Substitutions in a minibinder against a Flavobacterium XRE-family helix-turn-helix domain

The starting design was an 86-residue minibinder, modelled against the XRE-family helix-turn-helix domain of a DNA-binding transcriptional regulator from Flavobacterium.

Target sequence: MNIKEKFGQKIKSLREQKGISIEHLANISNVDRNYISDIEKGKRNVSITIIEKLSKGLEVKVQELFNYEE

Starting design: RLRVAEEIAILMENGKFEDALRVFRNASSGEQQKVIKAFKAFAEKQGTDVEKFGFSSFNPETQFAILALVATDRAKELKEFVLSIQ

The predicted pose of the binder on its target:
Amino acid sequence: MNIKEKFGQKIKSLREQKGISIEHLANISNVDRNYISDIEKGKRNVSITIIEKLSKGLEVKVQELFNYEE
Amino acid sequence: RLRVAEEIAILMENGKFEDALRVFRNASSGEQQKVIKAFKAFAEKQGTDVEKFGFSSFNPETQFAILALVATDRAKELKEFVLSIQ
Repeated sequence: MNIKEKFGQKIKSLREQKGISIEHLANISNVDRNYISDIEKGKRNVSITIIEKLSKGLEVKVQELFNYEE
Repeated sequence: RLRVAEEIAILMENGKFEDALRVFRNASSGEQQKVIKAFKAFAEKQGTDVEKFGFSSFNPETQFAILALVATDRAKELKEFVLSIQ
């Protein structure tokens, strides 16, 4: 599994734990919903700016986005 | 000498991130710092500002995971960069 796939799985897991749709996360993070969908599938580059927006939208510290053990 | 950083870059180039993470975790703190320094230099050369959200305050594994993610589409260039600065 490459790292984009690993990161995408973590984003999806956190979003589902919060109980929100991709569209809802897109609205609260100000990230395009197709971009979030592609990220979760491991198909999209992820910039530092997107990492910050996702951490804020998911209401977790940036470190939690990279905690792959859980 | 950047032996661990080179091994990690090769594993990343081959899509083997879980192995790369294991190698990083098993490395000494000194070798972890060398990997982070090399990968951070590559990210900055690519125009990525990793200091944006307090990167320097993160633990080494988090720093590595961020640098690996932003570099993954250029893992071959990362490997060549690491070899060039040995």

The binder laid its fourth helix across a largely hydrophobic face of the target. From that helix, Leu69 reached target Ile3, Lys4, Phe7, Val46 and Phe66, while Ala65 and Ile66 also rested against target Phe66. Binder Thr62 met target Gln63, Val70 met target Ile48, and Thr72 lay against target Ile3 and Lys4. Just past the helix, Asp73 made polar contacts with target Lys4 and Asn45.

In the binder loop preceding this helix, Thr48 touched target Ile48, Phe53 covered target Ile48, Ile51, Glu52 and Val62, and Phe58 sat on target Val62 and Gln63. From the second helix, Phe17 contacted target Ile3 and Tyr68, and Glu18 formed a salt bridge with target Lys6.

All structures and effects described here came from computing and comparing predicted complexes, and none was measured. Each design was compared with the parent sequence, meaning the best one up to that point.

1. D73Y left predicted affinity about where it was. Binder Asp73 had formed a salt bridge with target Lys4 and a hydrogen bond to target Asn45, whereas the tyrosine simply leaned against Asn45. Packing by the ring may have made up for the lost polar contacts, or those contacts may have been worth little to begin with. The parent sequence kept Asp73.

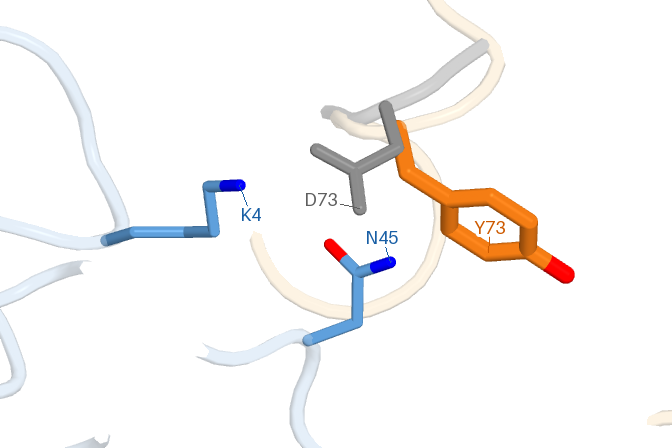
The D73Y site is shown with the old side chain in gray, the new one in orange, and target Lys4 and Asn45 in blue. Throughout, dashed lines are the polar contacts of just the one model drawn; some don't hold up in repeat predictions, and the text doesn't count them.

2. With F17M, predicted affinity fell. Phe17, on the binder's second helix, had lain against target Ile3 and Tyr68, but the methionine design could not be placed reliably on the target, so its contacts were unknown. Methionine is also hydrophobic, which suggested that the size or rigidity of the ring mattered, either at the interface or within the binder. Phe17 was retained.

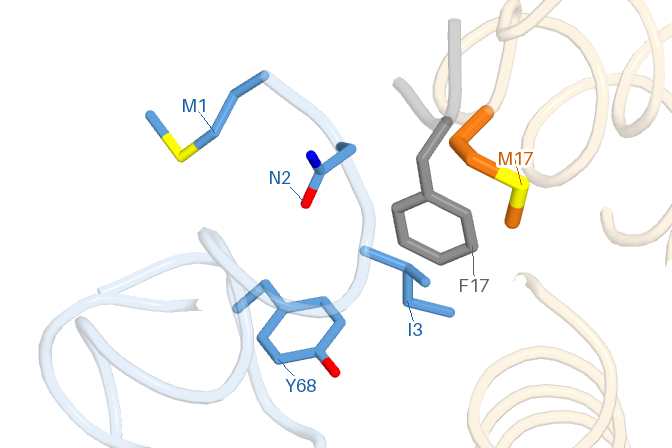
F17M is shown beside target Met1, Asn2, Ile3 and Tyr68.

3. Predicted affinity fell sharply with F58G. The substitution removed the binder loop side chain that had covered target Val62 and Gln63, and no dependable arrangement of the complex emerged. Glycine offers almost no hydrophobic surface and gives the backbone more freedom, so it plausibly cost the contact and loosened the loop as well. It was not carried forward.

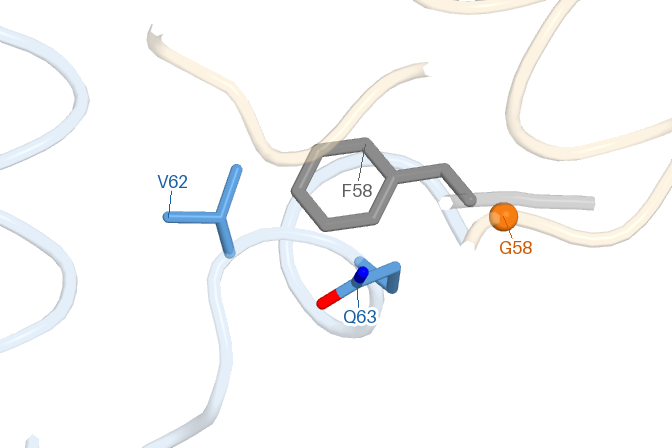
F58G is shown with target Val62 and Gln63.

4. F58A, at the same loop position, lowered predicted affinity. The ring that had met target Val62 and Gln63 was again gone, and the binder's placement was again uncertain. The fall was smaller than with glycine, perhaps because alanine restrains the backbone more, but a methyl group appeared too small to stand in for a bulky nonpolar side chain. The starting design remained the parent sequence.

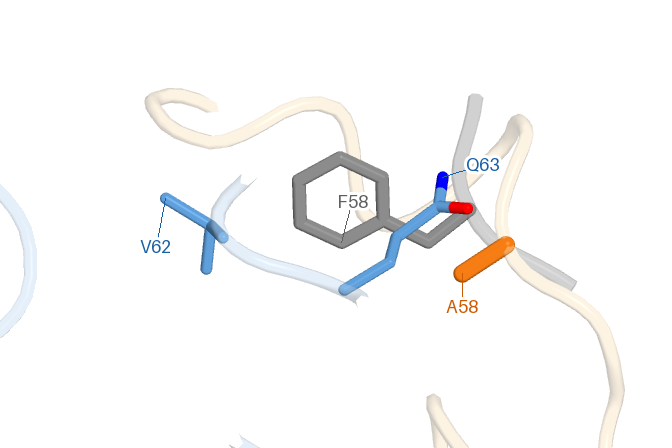
Target Val62 and Gln63 are drawn next to the F58A substitution.

5. T48E produced a large rise in predicted affinity. Thr48, in the binder loop, had touched only target Ile48. The longer glutamate lay along both Ser47 and Ile48 of the target and made a hydrogen bond to the Ile48 backbone. That residue sits at the start of a target helix, where exposed backbone amides suit a carboxylate, which probably contributed to the gain. Elsewhere, binder Lys52 came against target Glu52 and binder Val70 against target Ser47, while binder Phe17 lost target Tyr68 and binder Asp73 lost its hydrogen bond to target Asn45. This design became the parent sequence.

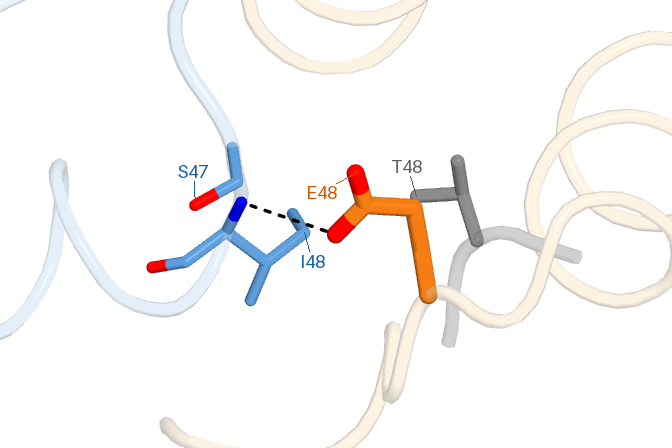
T48E is shown with target Ser47 and Ile48.

6. When A65L was added, predicted affinity rose. Ala65, on the binder's fourth helix, had reached only target Phe66, and leucine kept that contact while extending to target Tyr68. The larger aliphatic side chain presumably covered aromatic surface that alanine had left exposed. The parent sequence now carried T48E/A65L.

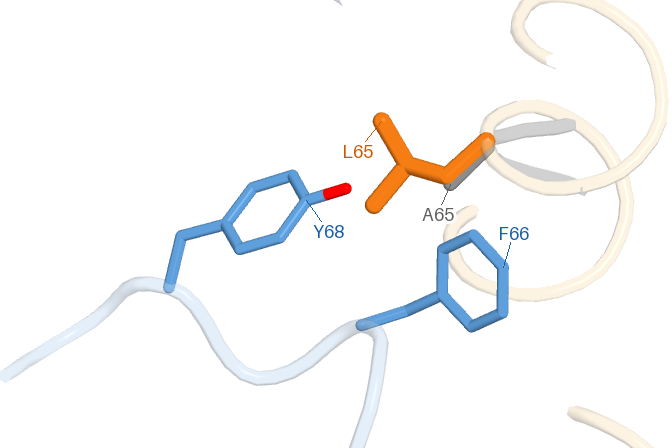
The A65L site is shown alongside target Phe66 and Tyr68.

7. E48T restored the original threonine, and predicted affinity fell. Binder Thr48 still touched target Ile48, but the backbone hydrogen bond and the contact with target Ser47 disappeared. Binder Lys52 also lost its packing against target Ile48 and Glu52, along with the salt bridge it made to Glu52 in the parent sequence. The glutamate thus seemed to help both directly and by positioning the neighbouring loop, and it was kept.

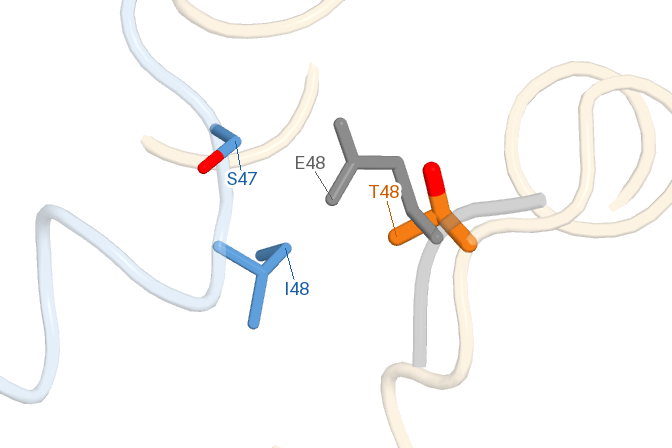
Target Ser47 and Ile48 are drawn beside the E48T substitution.

8. A steep fall in predicted affinity followed D49Y. Asp49, in the binder loop, had only grazed target Ile48. The tyrosine found no consistent partner on the target, and the binder as a whole sat differently. The loss of so marginal a contact did not explain the result, although the aspartate may have supported the shape of the loop next to binder Glu48. The substitution was dropped.

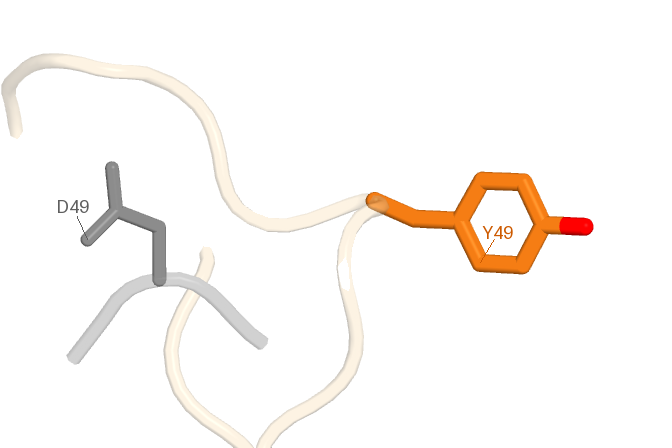
D49Y is shown with the old binder overlaid on the new placement and no target residue near enough to be drawn.

9. L65V brought predicted affinity down. Valine on the binder's fourth helix contacted target Phe66 and Tyr68 just as leucine had, so the identity of the partners did not account for the difference. Being shorter, valine may have filled the space less closely, and its β-branched side chain is also less favorable in a helix. Leu65 stayed in the parent sequence.

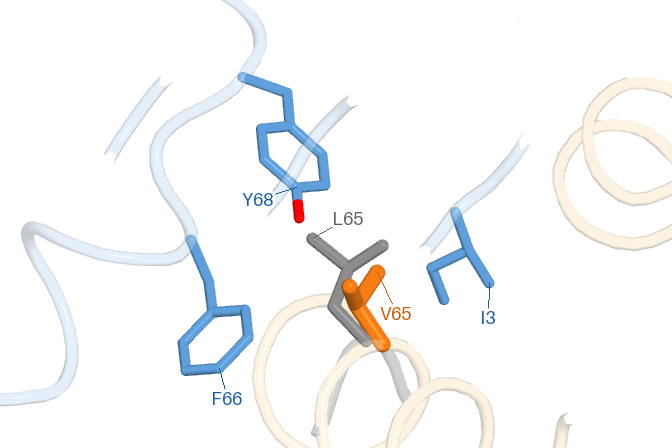
L65V is shown with target Ile3, Phe66 and Tyr68.

10. With V70E, predicted affinity fell a long way. Val70, on the binder's fourth helix, had rested on target Ser47 and Ile48. In the new design the binder adopted another placement, with Glu70 against target Ile3 instead. Burying a charge against hydrophobic Ile48 would be costly, which probably disfavored the original arrangement. Val70 was retained.

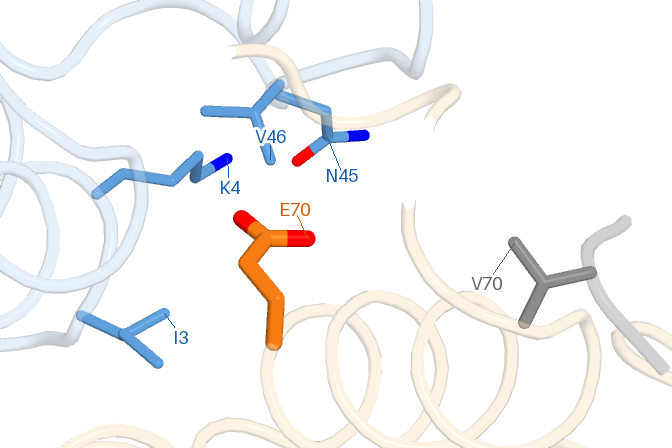
V70E is shown near target Ile3, Lys4, Asn45 and Val46, with the old binder superimposed on the new placement.

11. L69W cut predicted affinity heavily. Binder Leu69 had nestled among target Ile3, Lys4, Phe7, Val46, Ile51 and Phe66. Tryptophan kept most of these neighbours and added hydrogen bonds, from its backbone to target Asn45 and to the backbone of target Val46. Around it, however, binder Lys52, Phe53 and Val70 lost contact with target Ile48, Ile51 and Ser47, respectively, and binder Glu61 came near the like charge of target Glu69. The indole was probably too large for the site, disturbing the surrounding interface by more than its new bonds could repay. The parent sequence kept Leu69.

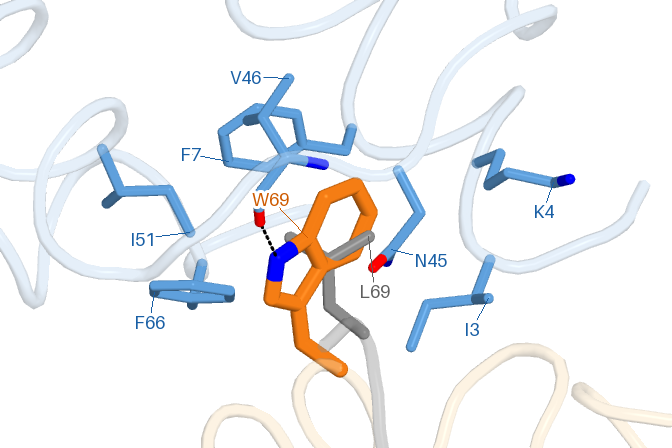
L69W is shown among target Ile3, Lys4, Phe7, Asn45, Val46, Ile51 and Phe66.

12. Predicted affinity fell with F53K. From the binder loop, Phe53 had covered target Ile48, Ile51, Glu52 and Val62, but lysine held no lasting contact, even with the oppositely charged Glu52. Binder Val50 and Ile66 picked up target Ile48, while binder Val70 lost it and binder Leu65 lost target Tyr68. This patch appeared to prefer nonpolar cover despite its acidic residue, and the lysine was not kept.

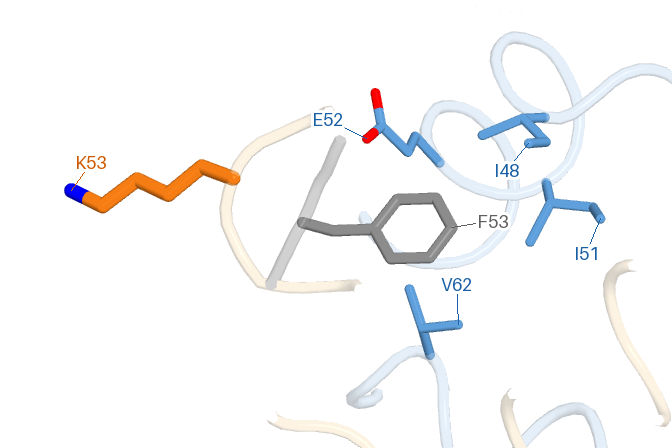
F53K is shown facing target Ile48, Ile51, Glu52 and Val62.

13. I66V made no appreciable difference to predicted affinity. At this position on the binder's fourth helix, both isoleucine and valine lay against target Phe66. Both are hydrophobic and β-branched, and the extra carbon of isoleucine apparently contributed little. The parent sequence continued with Ile66.

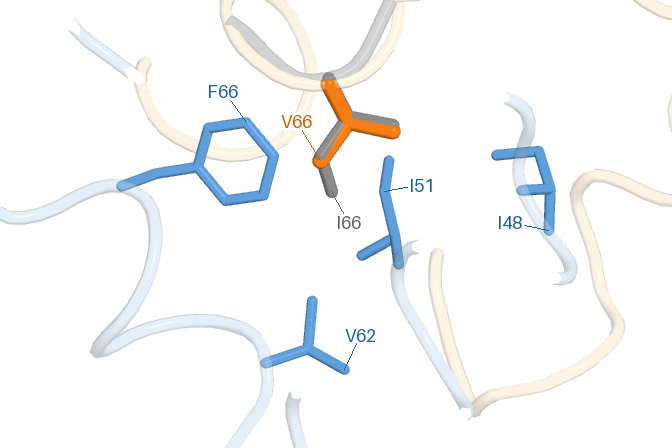
The I66V site is shown with target Ile48, Ile51, Val62 and Phe66.

14. After F58L, predicted affinity held roughly steady. Leucine only brushed target Val62 and Gln63, where the binder's phenylalanine had made fuller contact, and binder Thr62 gained a contact with target Phe66 that may have compensated. Set beside the glycine and alanine designs, this suggested that the position needed nonpolar bulk but not necessarily an aromatic ring. Phe58 remained in place.

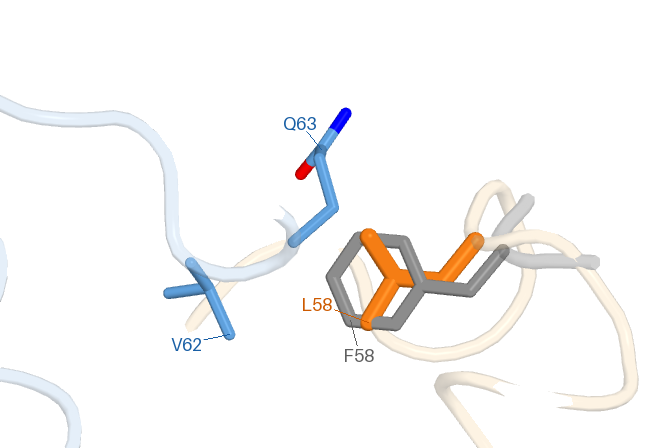
F58L is shown next to target Val62 and Gln63.

15. F53I raised predicted affinity. Isoleucine in the binder loop kept the contacts with target Ile48, Glu52 and Val62 but no longer reached target Ile51. Nearby, binder Val50 settled against target Ile48, and binder Lys52 exchanged its contact with that residue for a hydrogen bond to target Thr49. A more compact side chain that was still hydrophobic, unlike lysine, may have let the whole loop fit the target helix better. The substitution was carried forward into the parent sequence.

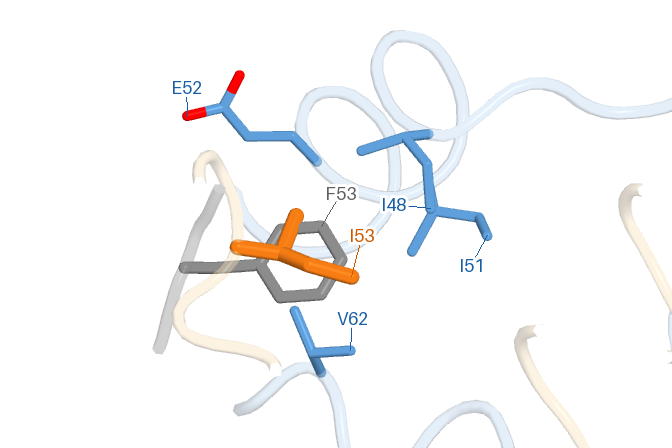
Target Ile48, Ile51, Glu52 and Val62 are drawn around the F53I substitution.

16. With F58H, predicted affinity fell. The histidine in the binder loop touched target Val62 but gave up target Gln63. Farther off, binder Arg25 lost the salt bridge it made to target Glu69 in the parent sequence, binder Leu65 lost target Tyr68, and binder Thr72 lost target Ile3. Since leucine had been tolerated on the previous parent sequence, the polarity of histidine seemed a likelier cause than its smaller size. Phe58 was kept.

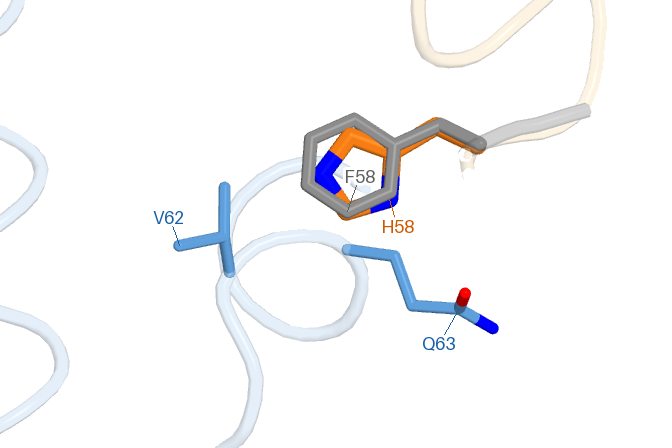
The F58H site is shown with target Val62 and Gln63.

The best sequence of the series was design 15, which carried T48E/F53I/A65L. Its predicted affinity was far above that of the starting design, and its interface was modelled with confidence.

Final design: RLRVAEEIAILMENGKFEDALRVFRNASSGEQQKVIKAFKAFAEKQGEDVEKIGFSSFNPETQFLILALVATDRAKELKEFVLSIQ

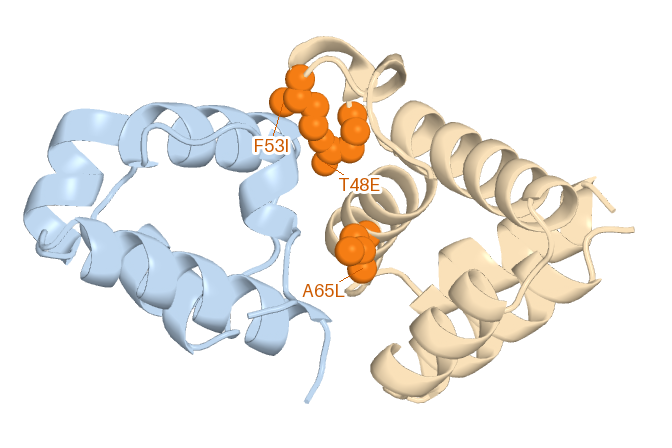
The whole final complex is shown with the target in pale blue, the binder in pale orange, and the side chains changed by T48E/F53I/A65L as orange spheres.

Taken together, the predictions favored a binder helix with closely fitted aliphatic side chains on the target's hydrophobic face. These were Leu69 in the site lined by target Ile3, Phe7, Val46 and Phe66, Leu65 across target Phe66 and Tyr68, and Val70 on target Ser47 and Ile48. In the binder loop, they favored glutamate at position 48 to reach the backbone of target Ile48, a compact hydrophobic isoleucine at 53, and a bulky nonpolar residue, phenylalanine or leucine, at 58. Binder Phe17 was preferred to methionine beside target Ile3. Salt bridges from binder Arg25, Lys52 and Asp73 to target Glu69, Glu52 and Lys4, respectively, accompanied this packing, although position 73 accepted tyrosine and the other two were not varied. Binder position 66 took isoleucine or valine about equally well.

The predictions disfavored lysine at binder position 53 and glutamate at 70, where charges replaced nonpolar contacts, as well as an oversized tryptophan at 69, side chains shorter than leucine at 65, and small or polar ones at 58. They also argued against replacing binder Asp49 with tyrosine, even though that aspartate hardly met the target.